The target was a DUF2442 domain-containing protein from Dyadobacter.

Target sequence: MIDIADDLDRMILDSGLQIRHFGFARDLDLALFILTNKRVITRSLSSFPDLKKAEDYDLDQYRISEMGIHWPELDVDISLRGLLQEEKVLTK

Starting nanobody binder, numbered sequentially like the target: DVQLVESGGGLVQPGGSLRLSCAASGRISSTNFMGWFRQAPGKEREFVVAITWSGDTLDAVSLEGRFTISRDNAKNTVYLQINSLRPEDTAVYYCASIGIIRPGETYPPPRKSYWGQGTLVTVSS

A model of the two together, with the target as the first chain:
Amino acid sequence: MIDIADDLDRMILDSGLQIRHFGFARDLDLALFILTNKRVITRSLSSFPDLKKAEDYDLDQYRISEMGIHWPELDVDISLRGLLQEEKVLTK
Amino acid sequence: DVQLVESGGGLVQPGGSLRLSCAASGRISSTNFMGWFRQAPGKEREFVVAITWSGDTLDAVSLEGRFTISRDNAKNTVYLQINSLRPEDTAVYYCASIGIIRPGETYPPPRKSYWGQGTLVTVSS
């Protein structure tokens, strides 16, 4: 049985899908991950405690890689694979 | 100083359609996206769809393509068209303008985000 994570890794690599931008809204407890295919993954900001407690300026200091999104000053790394693994829709 | 006012919510039957409106009372930064969120009873607020200043649409990964956003710049208004309504679409729909800062931007514009008070959509037989 092939692990679903392995299939997601292959799909991400084959399609070139990446996180392009990050947005947040503290009043709504929202974290937004905007992808290169114009799709958006939404999470509660509270599900990332180290992001939730950080200052807005620090949340703006992120870097994008082929593997995900990174806040070096906060020592936070979030993988695109991990975000997609929790979604209900893989192909849309 | 900027207010977002939603309208168009109401009671509809399954399979129906609704068009929600969100009028902005002032200038919105061109680096903001305008969009729609919803919150069903007992659930977390979720992103539905947004439109950038350049006209690109952003769609939620978690939702199917029954939601269409458009913008009328002359009226400073965005619209959400919801088709093939289902009971699970019952929620309060919120209009929002969210500032996005690019990584490594030297002089980002001030981050200003705005929210409406919401409009209730109820889908029931």

All structures and effects described here are model predictions, untested by experiment.

The first round put leucine in place of the binder's Phe33, isoleucine in place of Leu58 and tyrosine in place of Ile98. Predicted binding worsened sharply, and the complex could no longer be modelled reliably. Phe33, in CDR1, had rested on the target's Leu32, while Leu58, in CDR2, had nestled among the target's Ile34, Lys38 and Val40. Isoleucine is just as hydrophobic but branches nearer the backbone, so it may have fitted differently. The starting sequence remained the working design.

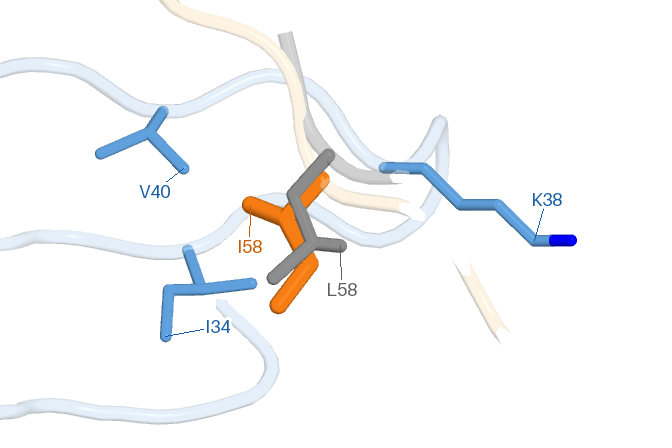
Isoleucine in place of Leu58 beside Ile34, Lys38 and Val40, with the old side chain gray, the new one orange and target residues blue. Only one of the repeated predictions is pictured each time, with dashes for its possible hydrogen bonds; a bond that most other predictions lack is treated as absent in the text.

Round two placed tyrosine, glutamine and histidine at the binder's Ile98, Ile100 and Ile101, all in CDR3. Under these changes, computed affinity fell steeply, with no dependable placement on the target. Ile98 and Ile100 had only grazed it, whereas Ile101 had leaned on the target's Asp60 and made a backbone hydrogen bond to its Tyr62. Making the loop more polar may have weakened its hold on a partly hydrophobic surface.

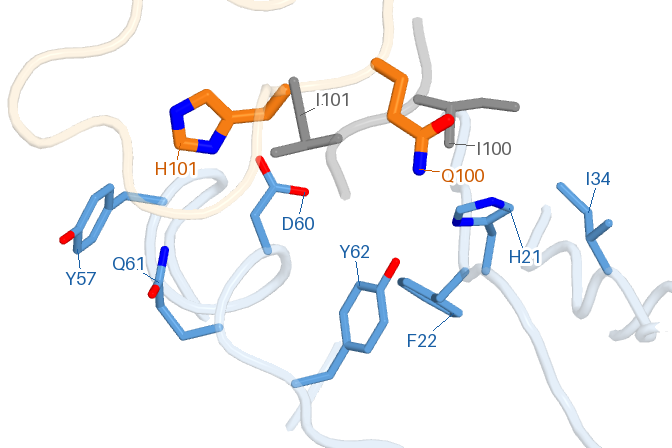
Histidine at 101 and glutamine at 100, near the target's His21, Phe22, Ile34, Asp60 and Tyr62.

With tyrosine in place of Asp56, arginine in place of Asp59 and glutamate in place of Ile100, the binder was predicted to hold the target far less tightly. Its position became uncertain. Tyrosine could not reproduce Asp56's salt bridge to the target's Lys38, and arginine put a positive charge where the binder's backbone had paired with the target strand bearing Lys38 and Arg39. Either could have contributed.

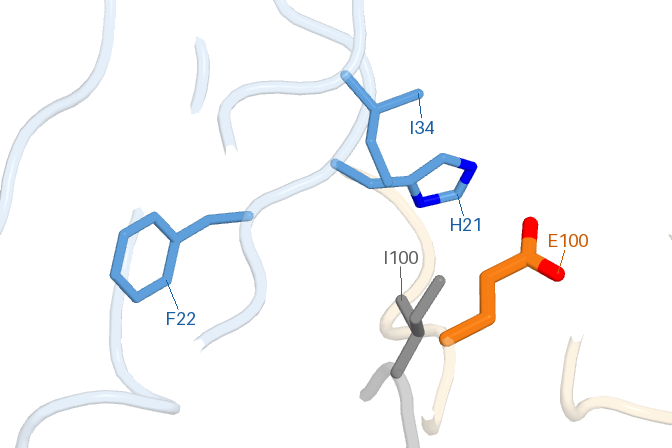
Glutamate in place of Ile100, near the target's His21, Phe22 and Ile34.

Round four, with aspartate in place of the binder's Leu58 and methionine in place of Arg111, was a large predicted setback. No convincing complex emerged. Aspartate brought a charge to the spot between the target's Ile34 and Val40, where shedding water would probably be costly. Methionine removed the charge through which Arg111, in CDR3, had paired with the target's Asp60.

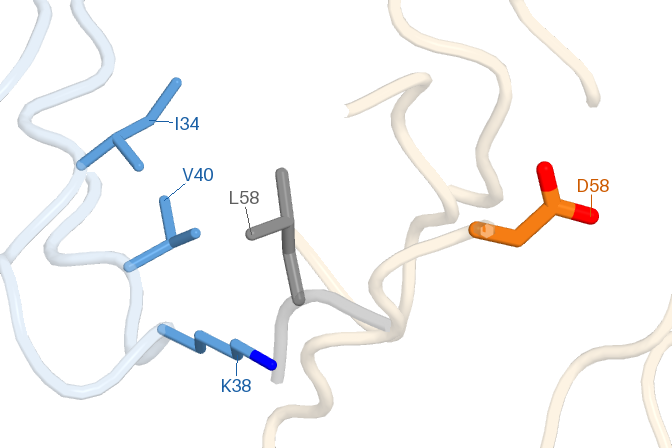
Aspartate in place of Leu58, overlaid on the earlier pose beside the target's Ile34, Lys38 and Val40.

Tryptophan in place of Thr57, methionine in place of Ile98 and asparagine in place of Arg111 made the binder much worse in the prediction. The model could not settle on a binding arrangement. Thr57 had merely brushed the target's Lys38, and Ile98 its Phe24 and Leu32. The clearest chemical loss was again the salt bridge to the target's Asp60, although the bulky tryptophan may also have interfered.

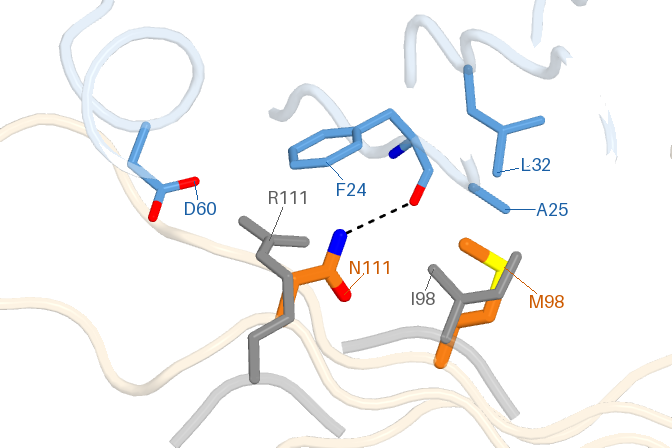
Methionine at 98 and asparagine at 111, with the target's Phe24, Ala25, Leu32 and Asp60.

Introduced into the working design, leucine in place of Phe33, serine in place of Asp56 and lysine in place of Leu58 produced a large loss in predicted binding. The pose was again unreliable. The changes took a negative charge away from the target's Lys38 and set a positive one beside it, plausibly exchanging attraction for repulsion. Nothing from these six rounds was kept.

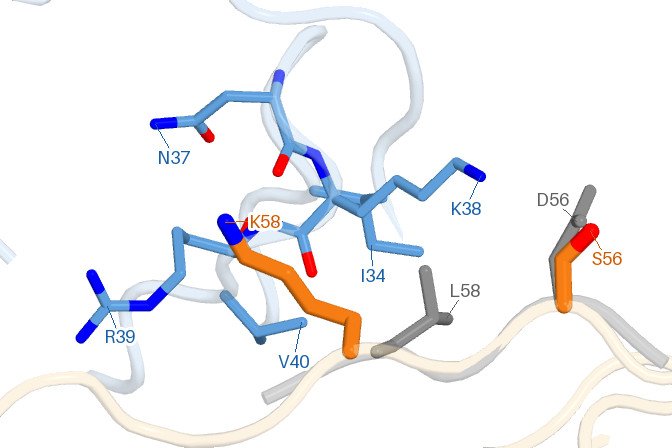
Lysine at 58 and serine at 56, overlaid on the earlier pose near the target's Ile34, Lys38, Arg39 and Val40.

Round seven put leucine in place of the binder's Asp59 and arginine in place of Tyr107. Predicted binding improved, and both entered the working design. Leu59 preserved the backbone pairing with the target's Lys38 and Val40, while adding side-chain packing and a backbone hydrogen bond with its Arg39. Arginine has a hydrocarbon stem, so a nonpolar neighbor can suit it despite its charge. Position 107, in CDR3, had no lasting target contact before or after. Leu59 was therefore the likelier contributor, though it was not tried alone.

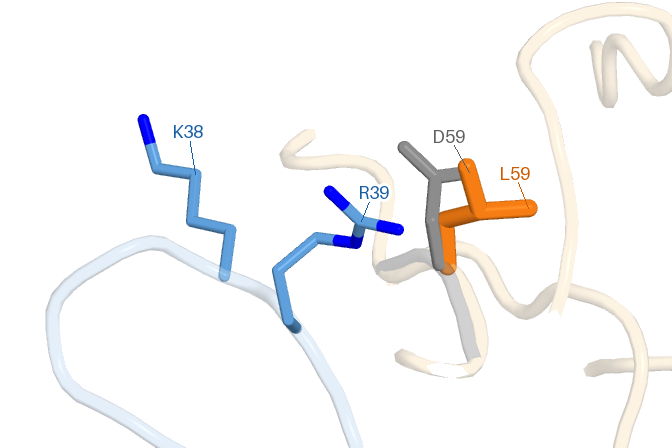
Leucine in place of Asp59, beside the target's Lys38 and Arg39.

Under proline in place of the binder's Phe33 and leucine in place of Thr57, modelled affinity dropped sharply. Phe33 had by now come to rest on the target's Ile34. Proline lost that contact, and the binder's Leu58 also came away from Ile34, while Leu57 only skimmed the target's Lys38, as threonine had. Proline restricts the backbone and lacks an amide hydrogen, so it may have distorted the end of CDR1. The pair was dropped.

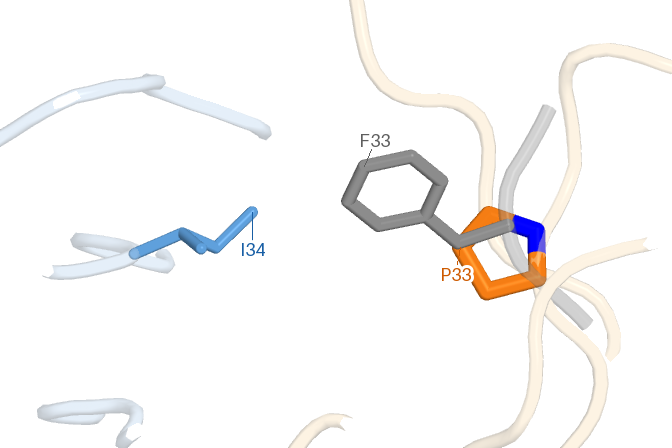
Proline in place of Phe33, near the target's Ile34.

With proline in place of Arg102 as the sole change, the binder was predicted to grip the target more tightly. Both residues made only glancing contact with the target's His21, Asp60 and Tyr62, but the binder's Phe33 regained its packing on the target's Leu32. The benefit was probably indirect, perhaps from stiffening CDR3 in a suitable shape. Pro102 was carried forward.

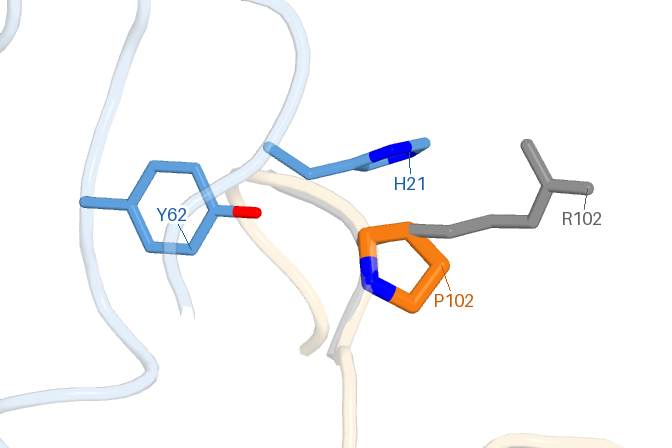
Proline in place of Arg102, near the target's His21 and Tyr62.

Round ten combined aspartate in place of the binder's Leu59, leucine in place of Pro102 and asparagine in place of Pro108. The predicted effect was roughly neutral. Position 59 lost its contacts with the target's Lys38 and Arg39, and position 108 left the target's Tyr57 and Asp60. The binder shifted, giving up packing on the target's Leu32 but gaining it on Thr42, Leu28 and Gly23. These exchanges may have balanced, and the working design stood.

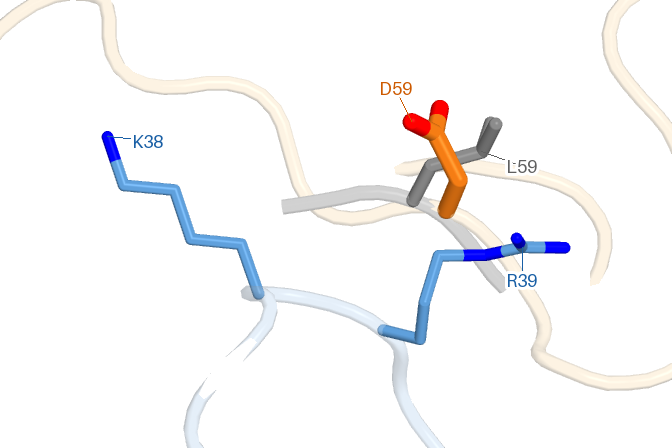
Aspartate in place of Leu59, with the target's Lys38 and Arg39.

Aspartate in place of Leu59 and glycine in place of Ile101 made the binder a poorer predicted partner. Asp59 kept the strand pairing but lost the contacts with the target's Arg39. Gly101 gave up those with the target's Asp60 and Tyr62 and only brushed its His21. Glycine may also have loosened the loop, and new packing by the binder's Phe47 and Ile100 apparently did not compensate. Neither change was retained.

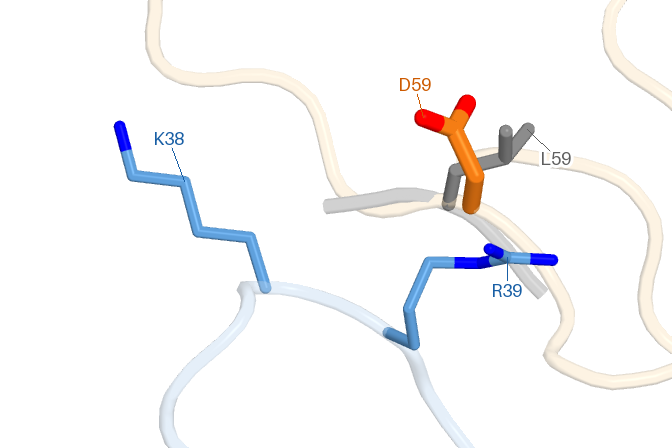
Aspartate in place of Leu59, next to the target's Lys38 and Arg39.

Added to the working design, phenylalanine in place of Leu59, valine in place of Ile98 and lysine in place of Arg111 produced a loss in computed binding. Phe59 still lay against the target's Arg39, though without the hydrogen bond, and the shorter Val98 no longer packed firmly on the target's Leu32. Lys111 lost both arginine's salt bridge to the target's Asp60 and its packing on Phe24. Positive charge alone seemed insufficient there, perhaps because lysine lacks arginine's reach and flat guanidinium group. The set was discarded.

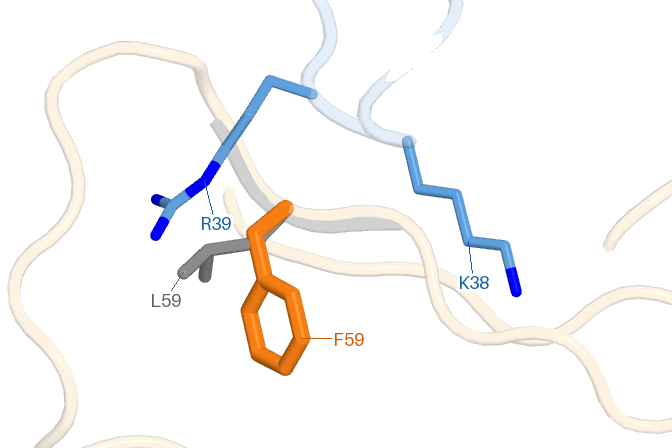
Phenylalanine in place of Leu59, beside the target's Lys38 and Arg39.

Round thirteen put aspartate in place of the binder's Leu59 and valine in place of Ile101. Predicted binding worsened, so neither was kept. Valine preserved the contacts with the target's Asp60 and Tyr62. Asp59, however, lost its hold on the target's Arg39, as did the binder's nearby Leu63. Although aspartate might seem the natural partner for arginine, no salt bridge appeared, making position 59 the likelier source of the decline.

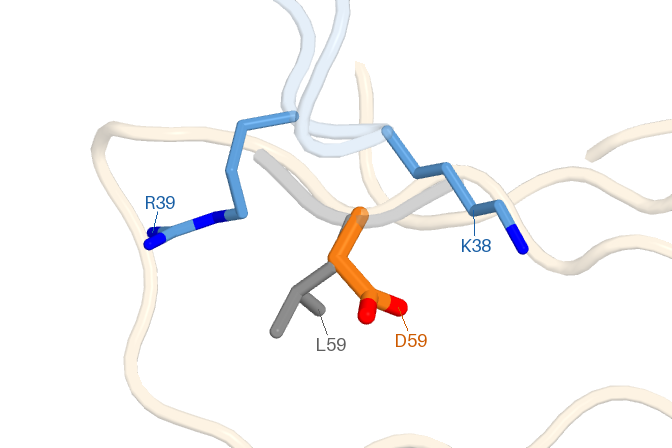
Aspartate in place of Leu59, alongside the target's Lys38 and Arg39.

Under leucine in place of the binder's Ile98 and valine in place of Ile101, computed affinity held about steady. Val101 again kept isoleucine's contacts. Leu98 touched the target's Leu32 more lightly, while the binder's framework Arg45 gained packing on the target's Leu28. The working design did not change, but valine's apparent harmlessness here pointed further toward Asp59 as the cost in the preceding round.

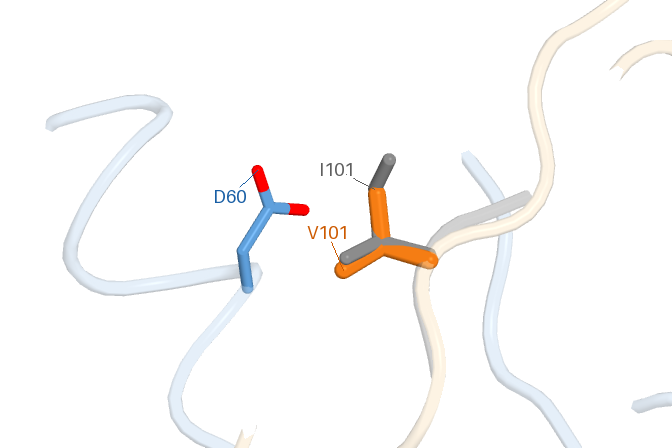
Valine in place of Ile101, beside the target's Asp60.

With aspartate in place of both Leu59 and Pro110, and leucine in place of Arg111, the binder was expected to bind less tightly. Position 59 again let go of the target's Arg39, and Leu111 engaged neither the target's Phe24 nor its Asp60. Position 110 stayed out of steady contact, and the binder's Gly104 lost a backbone bond with the target's Tyr62. The binder's Arg107 moved against Asp60, apparently an inadequate substitute for the salt bridge. These changes were set aside.

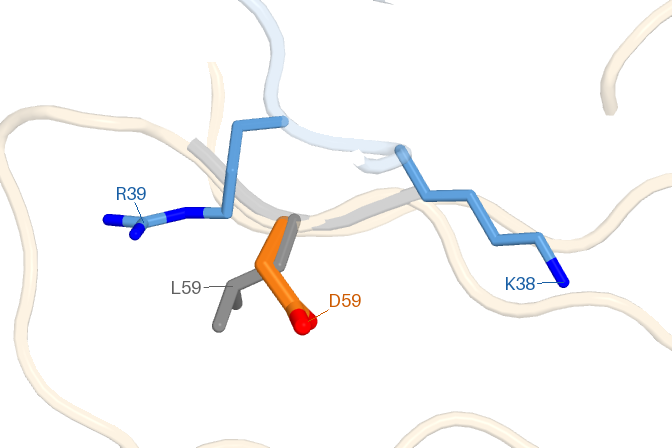
Aspartate in place of Leu59, near the target's Lys38 and Arg39.

Round sixteen, with glutamate in place of the binder's Asp56, leucine in place of Ile98 and proline in place of Ile101, was a predicted improvement. Glu56 still packed on the target's Lys38, but its salt bridge now went to the target's Arg20, plausibly through its extra reach. Leu98 traded packing on the target's Leu32 for light contacts with Ala25, Leu28, Leu30 and Leu32. Pro101 gave up the target's Asp60 and Tyr62, as glycine had, but may have stiffened the loop instead of loosening it. All three were adopted, their separate contributions unresolved.

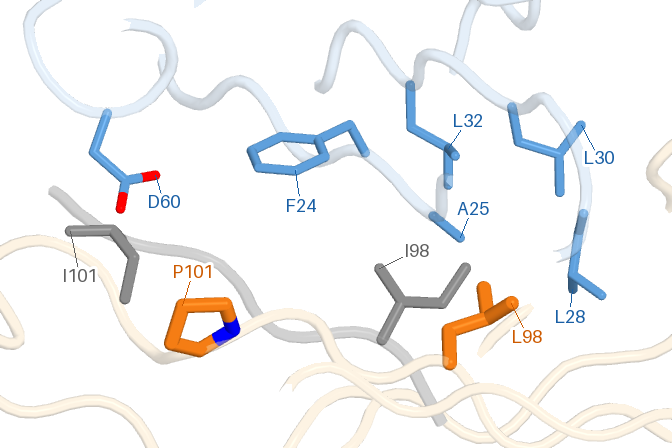
Leucine at 98 and proline at 101, with the target's Phe24, Ala25, Leu28, Leu30, Leu32 and Asp60.

Phenylalanine in place of Ser29 and isoleucine in place of Phe33, both in CDR1, made the binder a better predicted partner, and both were kept. Position 29 had no steady target contact in either form, and Ile33 touched the target's Ile34 more lightly than phenylalanine had. The binder's Trp115 gained packing on the target's Leu30, while its Val61 lost packing on the target's Val40. These contacts did not clearly explain the gain.

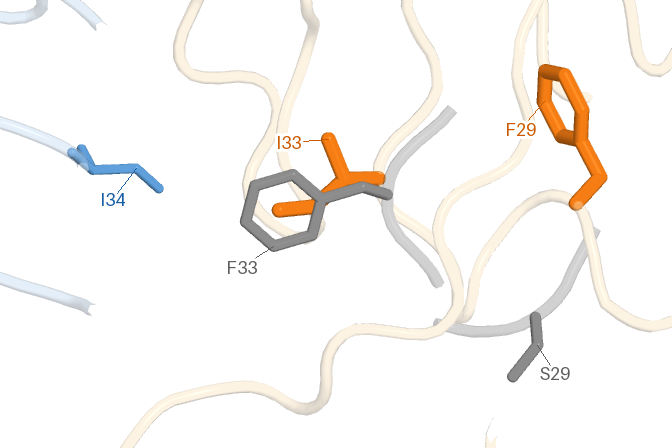
Isoleucine at 33 and phenylalanine at 29, with the target's Ile34.

That design was the best overall, with a confidently modelled interface and much better predicted binding than the start. It carried Phe29, Ile33, Glu56, Leu59, Leu98, Pro101, Pro102 and Arg107.

Final sequence: DVQLVESGGGLVQPGGSLRLSCAASGRIFSTNIMGWFRQAPGKEREFVVAITWSGETLLAVSLEGRFTISRDNAKNTVYLQINSLRPEDTAVYYCASLGIPPPGETRPPPRKSYWGQGTLVTVSS

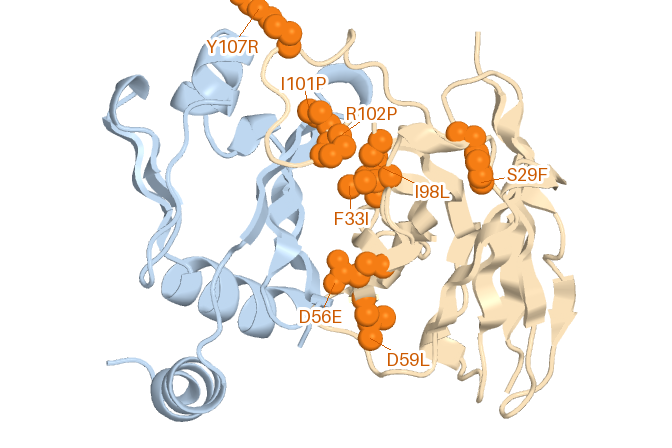
The whole final complex, with the target pale blue, the binder pale orange and side chains that differ from the start as orange spheres.

The predictions favored a binder that paired its backbone, at positions 59 and 61, with the target strand running from Lys38 to Val40. Around that pairing, they favored leucine at 58 against the target's Ile34 and Val40, leucine at 59 along its Arg39, and an acidic residue at 56 within reach of its Arg20 or Lys38. The framework's Phe37, Phe47 and Trp115, never varied, supplied aromatic cover for the target's Leu28, Leu30 and Val40. In CDR3, the preferred design had isoleucine at 100 against the target's Gly23 and Leu32, prolines at 101 and 102, and arginine at 111 to engage both its Phe24 and Asp60.

The predictions generally disfavored designs with a charge at binder position 58, proline at 33, a neutral residue at 56, a return to aspartate at 59, polar residues at 100 or any replacement of Arg111. Because those changes came in combinations, each remained a caution rather than an isolated effect.